# Shaping a nanobody against a BolA family protein

The target is a BolA family transcriptional regulator from a Rhodobiaceae bacterium.

Target sequence: MTQVCQIIEQKLRDTYTPQYLHISDESHLHAGHSGARPEGETHFRVHMVAALFDAMNRIDRQRHVLDCLADELQGPVHALALKLQSPKEAEKT

Starting nanobody, numbered sequentially like the target: QVQLQESGGGLVQAGGSLRLSCAASGSISSTYVMTWYRQAPGKQREWVATMTEDGRITYASSVEGRFTLSRDNAKNTVYLQMNSLKPEDTAVYYCNLVDIFRAYWGQGTQVTVSS

Predicted complex (target, then binder):
């Protein structure tokens, strides 16, 4: 939707080649914090399914993604909620 | 840089078998996965099976028990043995390798299962 979201999406697609990627800007859900910002871009939720995660434990997945998005987290992004699954794990939901 | 070449696709009768190959050439990082995906006309690309570098294998529920993934390390080749094929297995099958730096795709190979 916005420039920050597009950057996040591009970085994640380039690095992980996910079979599923959904990014939502949840800044509006923090009414006292983000209610006056029409474009948001401070709170994101990411659900990603990628085969590379079969080679990583849960801690390594989170660490790797946070490193991938370090510039955004040092800049406009205040909070990032991650759901990171292998393809097989995604079948069991 | 890694290049992937699929082969082994074709036309087969329902209940038959095919063996797909994915040969990898070039420099491969020590952490990677090799994955087969398939895409039927009008459908989204579907995950089929994954092998990690250390040889762990997972299968999509739709193919488990019928498909077997294996690897020949001497040839840097991954094989997908497809048995008990059904018309719904008809798709273009893609080989994919992902490491911590990049993803690589083959061109795909057509598998057609007639009833």
């Amino acid at each position: 939707m916005t420039q920050v979201c597009q950057i996040i999406e591009q970085k994640l697609r380039d690095t992980y080649t996910p079979q599923y990627l959904h990014i939502s800007d949840e800044s509006h859900l923090h009414a006292g914090h983000s209610g006056a910002r029409p474009e948001g871009e401070t709170h994101f939720r990411v659900h990603m399914v990628a085969a590379l995660f079969d080679a990583m434990n849960r801690i390594d997945r989170q660490r790797h993604v946070l490193d991938c998005l370090a510039d955004e987290l040092q800049g406009p992004v205040h909070a990032l909620a991650l759901k990171l699954q292998s393809p097989k794990e995604a079948e069991k939901t | 840089q890694v290049q992937l070449q699929e082969s082994g696709g074709g036309l087969v009768q329902a209940g038959g078998s095919l063996r797909l190959s994915c040969a990898a050439s070039g420099s491969i990082s020590s952490t990677y996965v090799m994955t087969w995906y398939r895409q039927a006309p009008g459908k989204q690309r579907e995950w089929v099976a994954t092998m990690t570098e250390d040889g762990r294998i997972t299968y999509a529920s739709s193919v488990e028990g019928r498909f077997t993934l294996s690897r020949d390390n001497a040839k840097n080749t991954v094989y997908l043995q497809m048995n008990s094929l059904k018309p719904e297995d008809t798709a273009v099958y893609y080989c994919n390798l992902v490491d911590i730096f990049r993803a690589y795709w083959g061109q795909g190979t057509q598998v057609t299962v007639s009833s």

Every structure here, and every gain, loss or neutral effect, is a computational estimate rather than a measurement.

## Design 1: T35Y

The first swap puts tyrosine in place of the nanobody's T35, a CDR1 residue resting against target A51. It is predicted to be severely damaging.

The variant has no reliable binding pose. A ring is probably too much to fit where a short threonine meets the target's helix. The starting nanobody remains the reference, the best design so far.

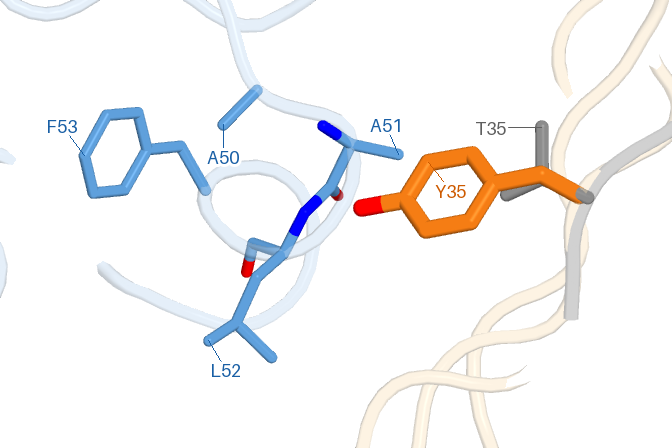
T35Y laid onto the reference pose near target A50, A51, L52 and F53, with the old side chain gray, the new one orange and target residues blue. The close-ups each come from a single predicted structure, whose polar contacts are dashed; only those that persist from model to model count as bonds in the text.

## Design 2: Y59M

Y59, in the nanobody's CDR2, hydrogen-bonds to target K88 through its backbone. Replacing it with methionine is predicted to be tolerated, with little change either way.

M59 keeps the bond, which needs no particular side chain. Elsewhere, nanobody I100 comes into contact with target H64, but the swap is not kept.

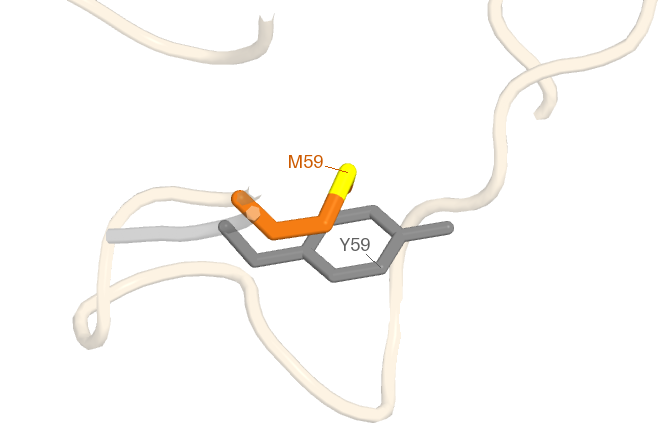
Y59M, with no target residue close enough to draw.

## Design 3: N96W

Tryptophan replaces N96, a CDR3 residue that only grazes target T17. The calculation strongly disfavors the swap.

No dependable complex emerges. A light contact need not mean spare room, and the large indole may crowd either the target's loop or the nanobody's own residues.

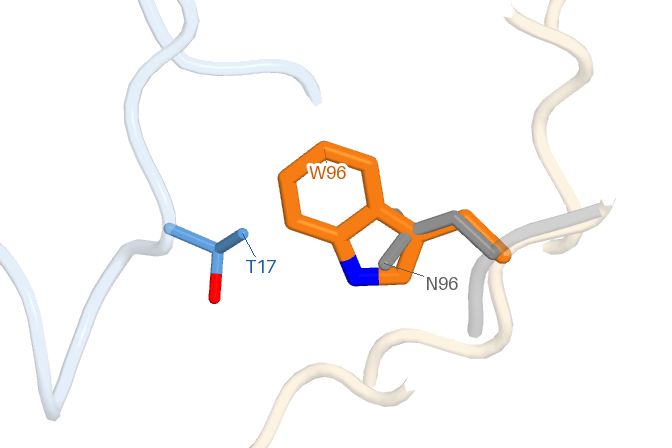
N96W laid onto the reference pose beside target T17.

## Design 4: R56S

In CDR2, the nanobody's R56 makes a hydrogen bond to the backbone of target D54. Shortening it to serine is predicted to be highly damaging.

The nanobody can no longer be placed with confidence. Serine probably cannot span the distance arginine covers, and it also gives up a positive charge near an acidic target residue.

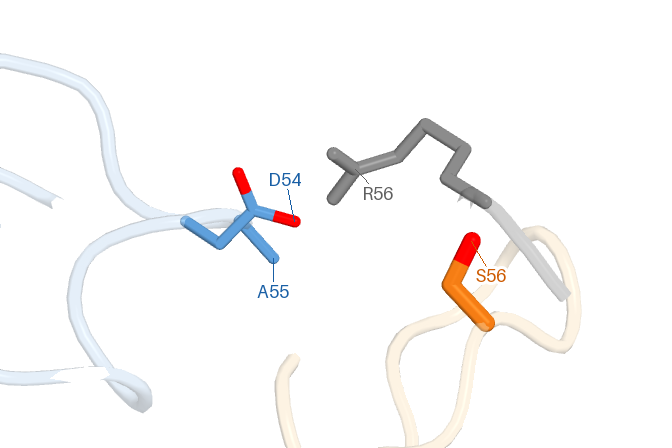
R56S near target D54 and A55.

## Design 5: Y59N

This time asparagine replaces nanobody Y59, the backbone partner of target K88. The calculation is essentially indifferent.

N59 makes the same bond. A small polar side chain serves about as well as an aromatic or a greasy one, suggesting that the side chain contributes little to the interface. The reference is unchanged.

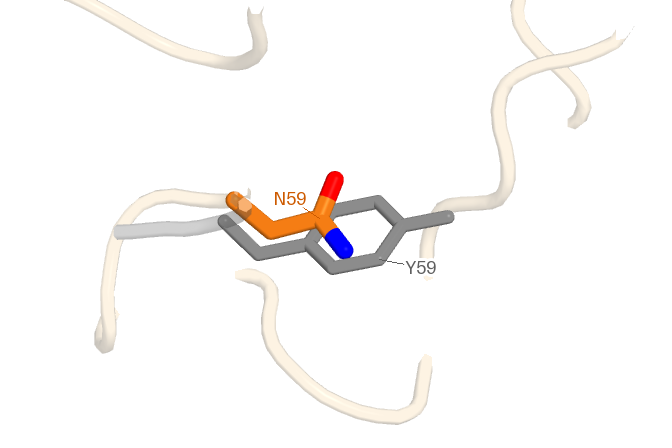
Y59N, with no target residue within drawing range.

## Design 6: Y59F and A103L

Two nanobody residues change together: Y59, with its backbone bond to target K88, becomes phenylalanine, and A103, which lies against target T17 from CDR3, becomes leucine. The pair is heavily disfavored by the calculation.

The pose becomes uncertain. Since position 59 has accepted two very different residues, suspicion falls on the extra bulk at 103, though this design alone cannot separate the swaps.

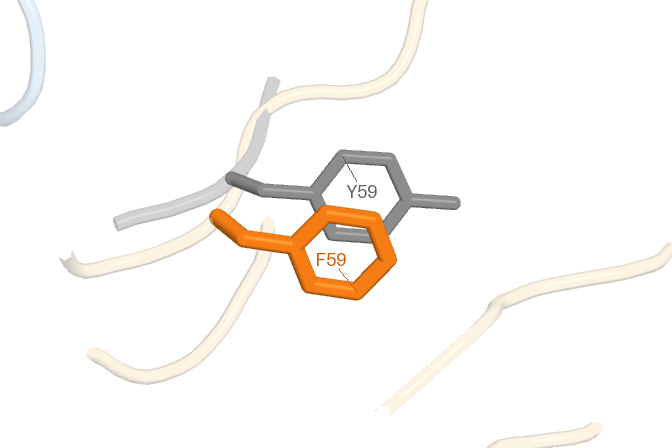
The Y59F swap of this pair, with no target residue near enough to show.

## Design 7: T58R

Nanobody T58 sits in CDR2 against target K88. An arginine here is predicted to do serious damage.

The calculation finds no convincing way to dock the variant. Arginine is much longer than threonine and would bring a positive charge close to a lysine, so crowding and repulsion are both plausible.

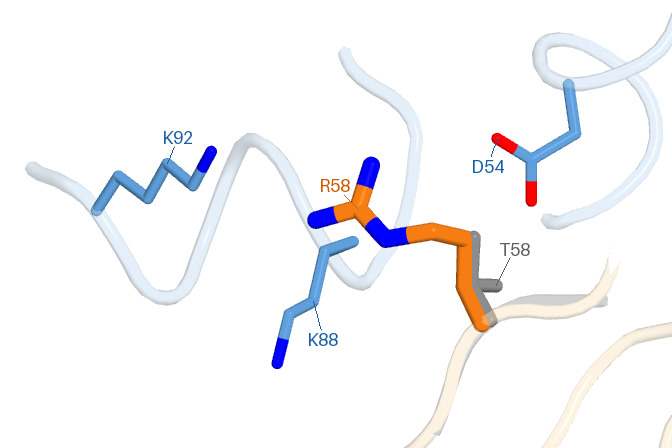
T58R laid onto the reference pose among target D54, K88 and K92.

## Design 8: Y59F

Phenylalanine now replaces nanobody Y59 on its own, removing just a hydroxyl from the residue whose backbone meets target K88. The swap is predicted to be tolerated and brings no real gain, so it is left behind.

The backbone bond survives again. With Y59F harmless alone, A103L is the likely source of the trouble in design 6.

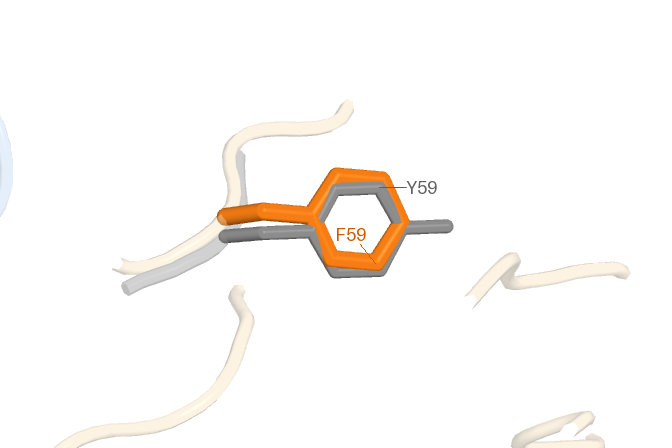
Y59F alone, with no target residue close enough to draw.

## Design 9: V33Y

V33, in the nanobody's CDR1, nestles against target A51 and L52. Exchanging it for tyrosine is strongly disfavored by the calculation.

No trustworthy pose remains. Valine offers a compact nonpolar surface to two nonpolar partners, and a ring probably holds the proteins apart, much as it seems to at position 35.

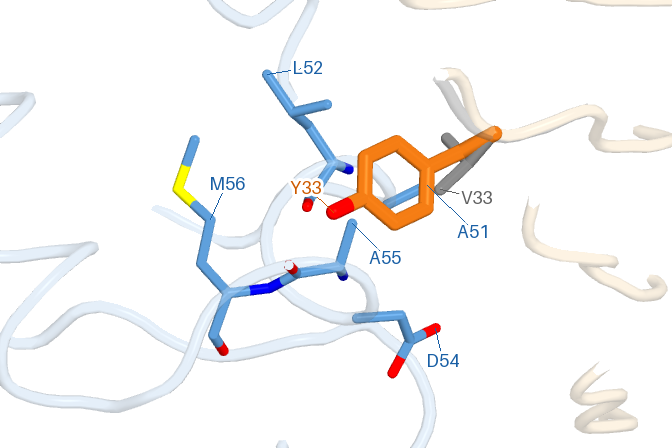
V33Y laid onto the reference pose near target A51, L52, D54, A55 and M56.

## Design 10: T58Y

Tyrosine takes the place of nanobody T58, the neighbor of target K88. The predicted effect is severely damaging.

Here too the binding pose is unresolved. Tyrosine is uncharged, so repulsion cannot account for both this result and T58R. Size is the simpler shared explanation.

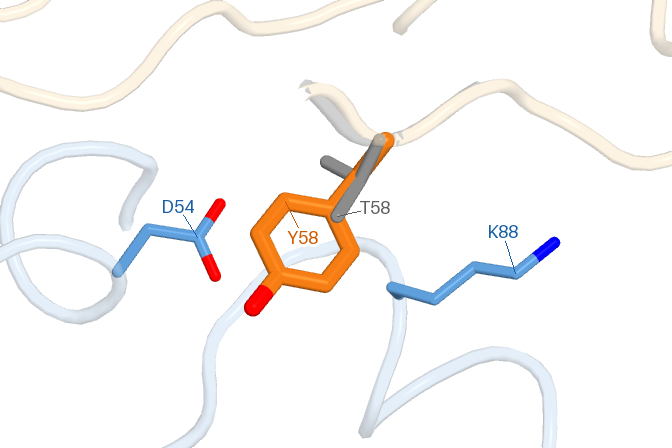
T58Y laid onto the reference pose beside target D54 and K88.

## Design 11: T31I and Y59M

Nanobody T31, a CDR1 residue that just brushes target A55, becomes isoleucine, while Y59, backbone-bonded to target K88, becomes methionine. Together they are predicted to be advantageous, and both enter the new reference.

I31 still only brushes A55, M59 keeps its bond, and nanobody I100 gains contact with target H64. Y59M alone produced that same new contact without a benefit, which points to T31I or to the combination. The contacts do not explain the gain.

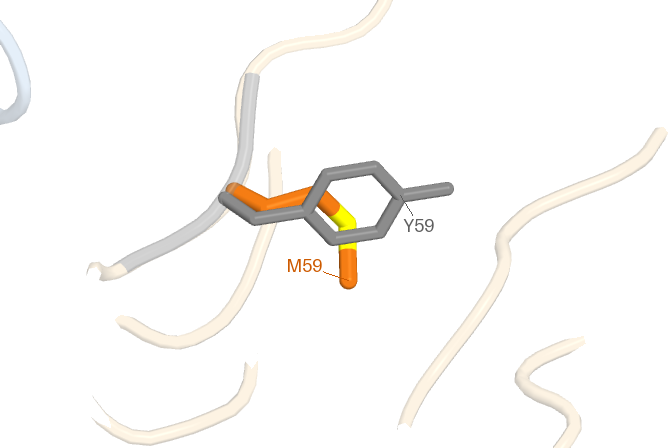
The Y59M swap of this pair, with no target residue within drawing range.

## Design 12: S30G

The nanobody's S30, in CDR1, has no consistent contact with the target. Trimming it to glycine is favored by the calculation, and the swap is carried forward.

G30 makes no steady contact either, but two new ones appear elsewhere: nanobody T50 meets target D54, and nanobody T52 meets target A55. Glycine allows backbone angles that other residues resist, so it may let CDR1 relax and the adjacent CDR2 settle closer.

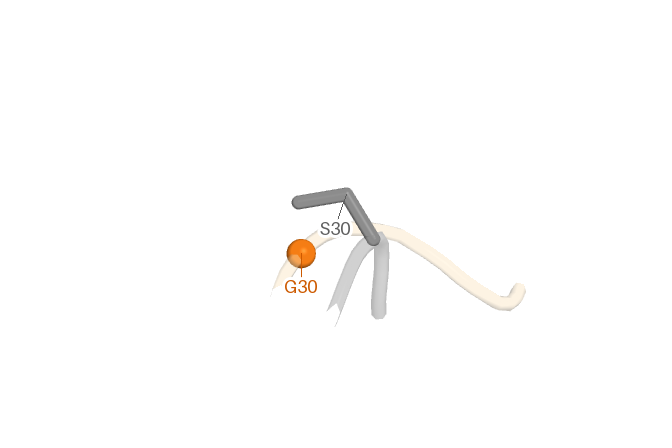
S30G, with no target residue near enough to show.

## Design 13: A103G

Nanobody A103, which rests against target T17, loses its methyl group to become glycine. This is predicted to be highly advantageous, and the design becomes the reference.

G103 forms a backbone-to-backbone hydrogen bond with target D14, and more of CDR3 engages. Nanobody N96 hydrogen-bonds to target T17, and V98 reaches target Y16. Nanobody I100 trades its packing against target H64 for a bond from its own backbone, while the contact between nanobody T50 and target D54 disappears.

Removing the side chain probably lets the loop lie closer to the target. That would also explain why the design with leucine here fared so poorly.

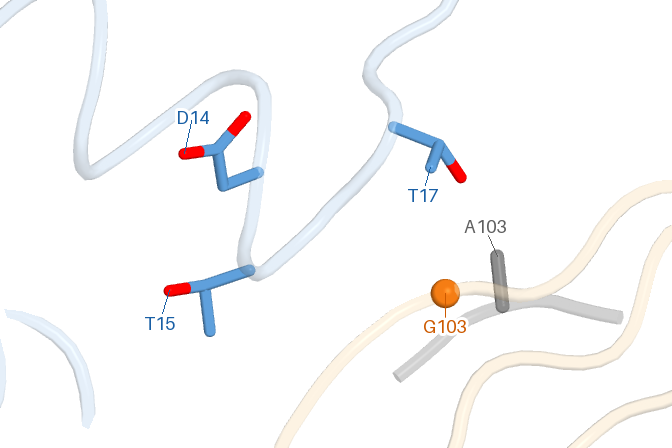
A103G near target D14, T15 and T17.

## Design 14: T52F

From CDR2, nanobody T52 touches both D54 and A55 of the target. The calculation weighs heavily against a phenylalanine in its place.

The variant lacks a credible pose. Threonine is short and partly polar, a reasonable match for an aspartate beside an alanine. Phenylalanine probably overfills the space and offers the aspartate no hydrogen-bond donor in its side chain.

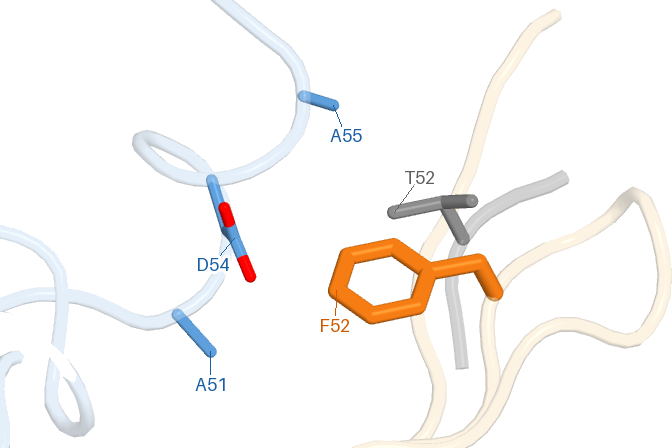
T52F near target A51, D54 and A55.

## Design 15: V98L and F101L

Two CDR3 residues become leucine: V98, which sits against target Y16 and L52, and F101, which skims target T15. The combination is predicted to be very damaging.

L98 keeps both partners and adds target T17, while L101 still skims T15. However, two hydrogen bonds vanish: nanobody N96 to target T17, and nanobody G103 to target D14. The longer side chain at 98 may push the loop out of position, but neither swap is tested alone, so the blame cannot be assigned.

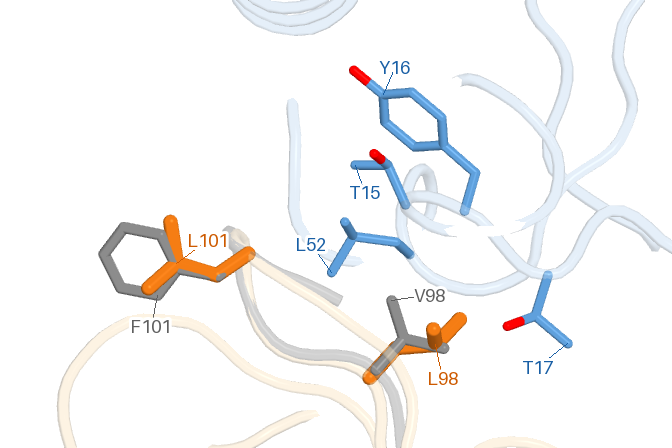
V98L and F101L near target T15, Y16, T17 and L52.

## Design 16: F101Y

Adding a hydroxyl turns nanobody F101, in glancing contact with target T15, into tyrosine. The swap is predicted to be tolerated, and the reference stands.

Y101 touches T15 just as lightly, and the hydroxyl finds no target partner. The position appears peripheral, although this says little about how leucine would behave there.

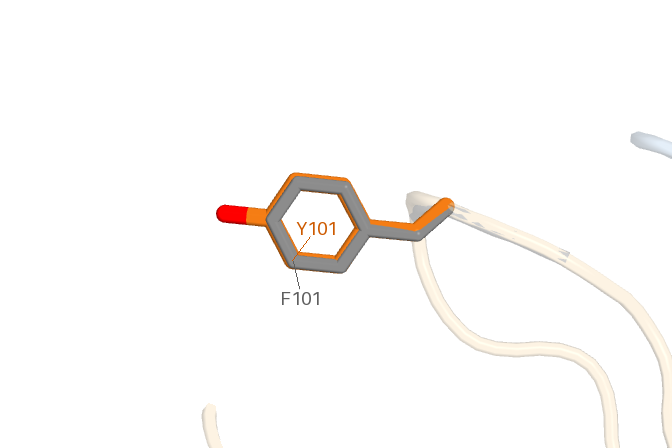
F101Y, with no target residue close enough to draw.

## Design 17: T58N

In the current reference, nanobody T58 hydrogen-bonds to target D54. Swapping it for asparagine comes out about even in the calculation, so threonine stays.

N58 preserves that bond and also leans against target K88, while nanobody S61 loses its hydrogen bond to K88. The changes may offset each other. Asparagine is small and polar like threonine, which probably lets it fit where arginine and tyrosine did not in the starting design.

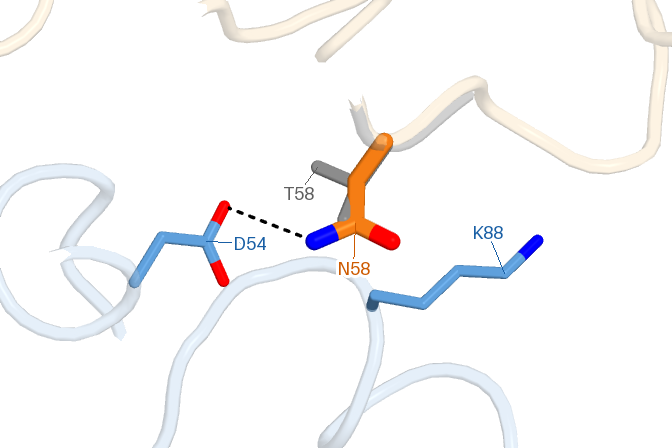
T58N beside target D54 and K88.

## Design 18: V33I

Isoleucine adds a single carbon to nanobody V33, which contacts target A51 and L52. The swap is sharply disfavored by the calculation.

I33 retains both partners, but nanobody V98 loses touch with target Y16. Since both nanobody residues meet target L52, the added bulk may disturb their shared packing. Together with V33Y, this suggests that position 33 has almost no room to grow.

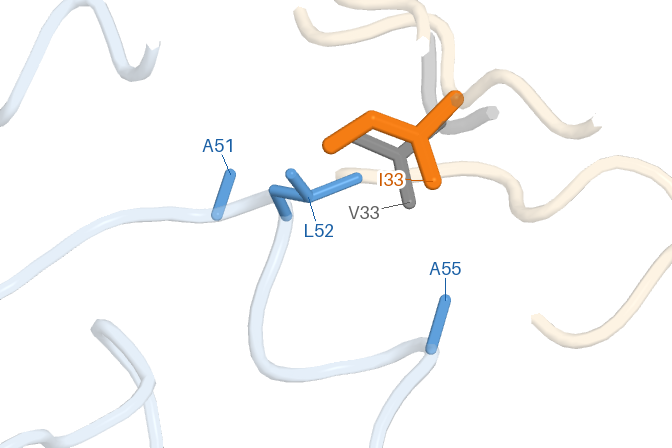
V33I near target A51, L52 and A55.

## What this target wants

The best design overall is design 13, which carries S30G, T31I, Y59M and A103G. It is predicted to be much better than the starting nanobody, with a confidently modelled interface.

Final sequence: QVQLQESGGGLVQAGGSLRLSCAASGSISGIYVMTWYRQAPGKQREWVATMTEDGRITMASSVEGRFTLSRDNAKNTVYLQMNSLKPEDTAVYYCNLVDIFRGYWGQGTQVTVSS

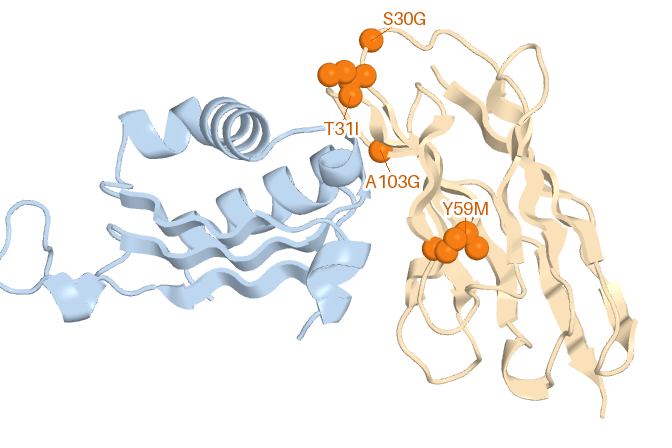
The whole final complex, with the target pale blue, the nanobody pale orange and the side chains that differ from the start shown as orange spheres.

Against target A51 and L52, the predictions favor compact side chains: nanobody V33, T35 and V98. Around target D54 and A55, they favor small polar ones, with threonine at nanobody position 52 and threonine or asparagine at 58. Nanobody R56 is worth keeping because serine there is predicted to be damaging in the starting design, although its bond is not among the final contacts.

Along the target stretch from D14 to T17, the predictions favor a close approach by CDR3. Glycine at nanobody position 103 bonds to target D14 through the backbone, while nanobody N96 bonds to target T17 and the backbone of nanobody I100 to target H64. Glycine is also favored at nanobody position 30, apparently through an indirect effect.

The framework contributes too, though these residues are never varied. Nanobody W47 lies against target P87 and K88, and W105 against target T17. Nanobody S61 hydrogen-bonds to target K88 and E91, R45 bonds to the backbone of target P18, and E64 forms a salt bridge with target K88. Nanobody position 59 reaches that lysine through its backbone and accepts varied side chains, while 101 takes either phenylalanine or tyrosine.

The main thing to avoid is added bulk at nanobody positions 33, 35, 52, 58 and 96, and probably at 103 and perhaps 98. The predictions favor a snug fit of small side chains that leaves the backbone free to make its hydrogen bonds.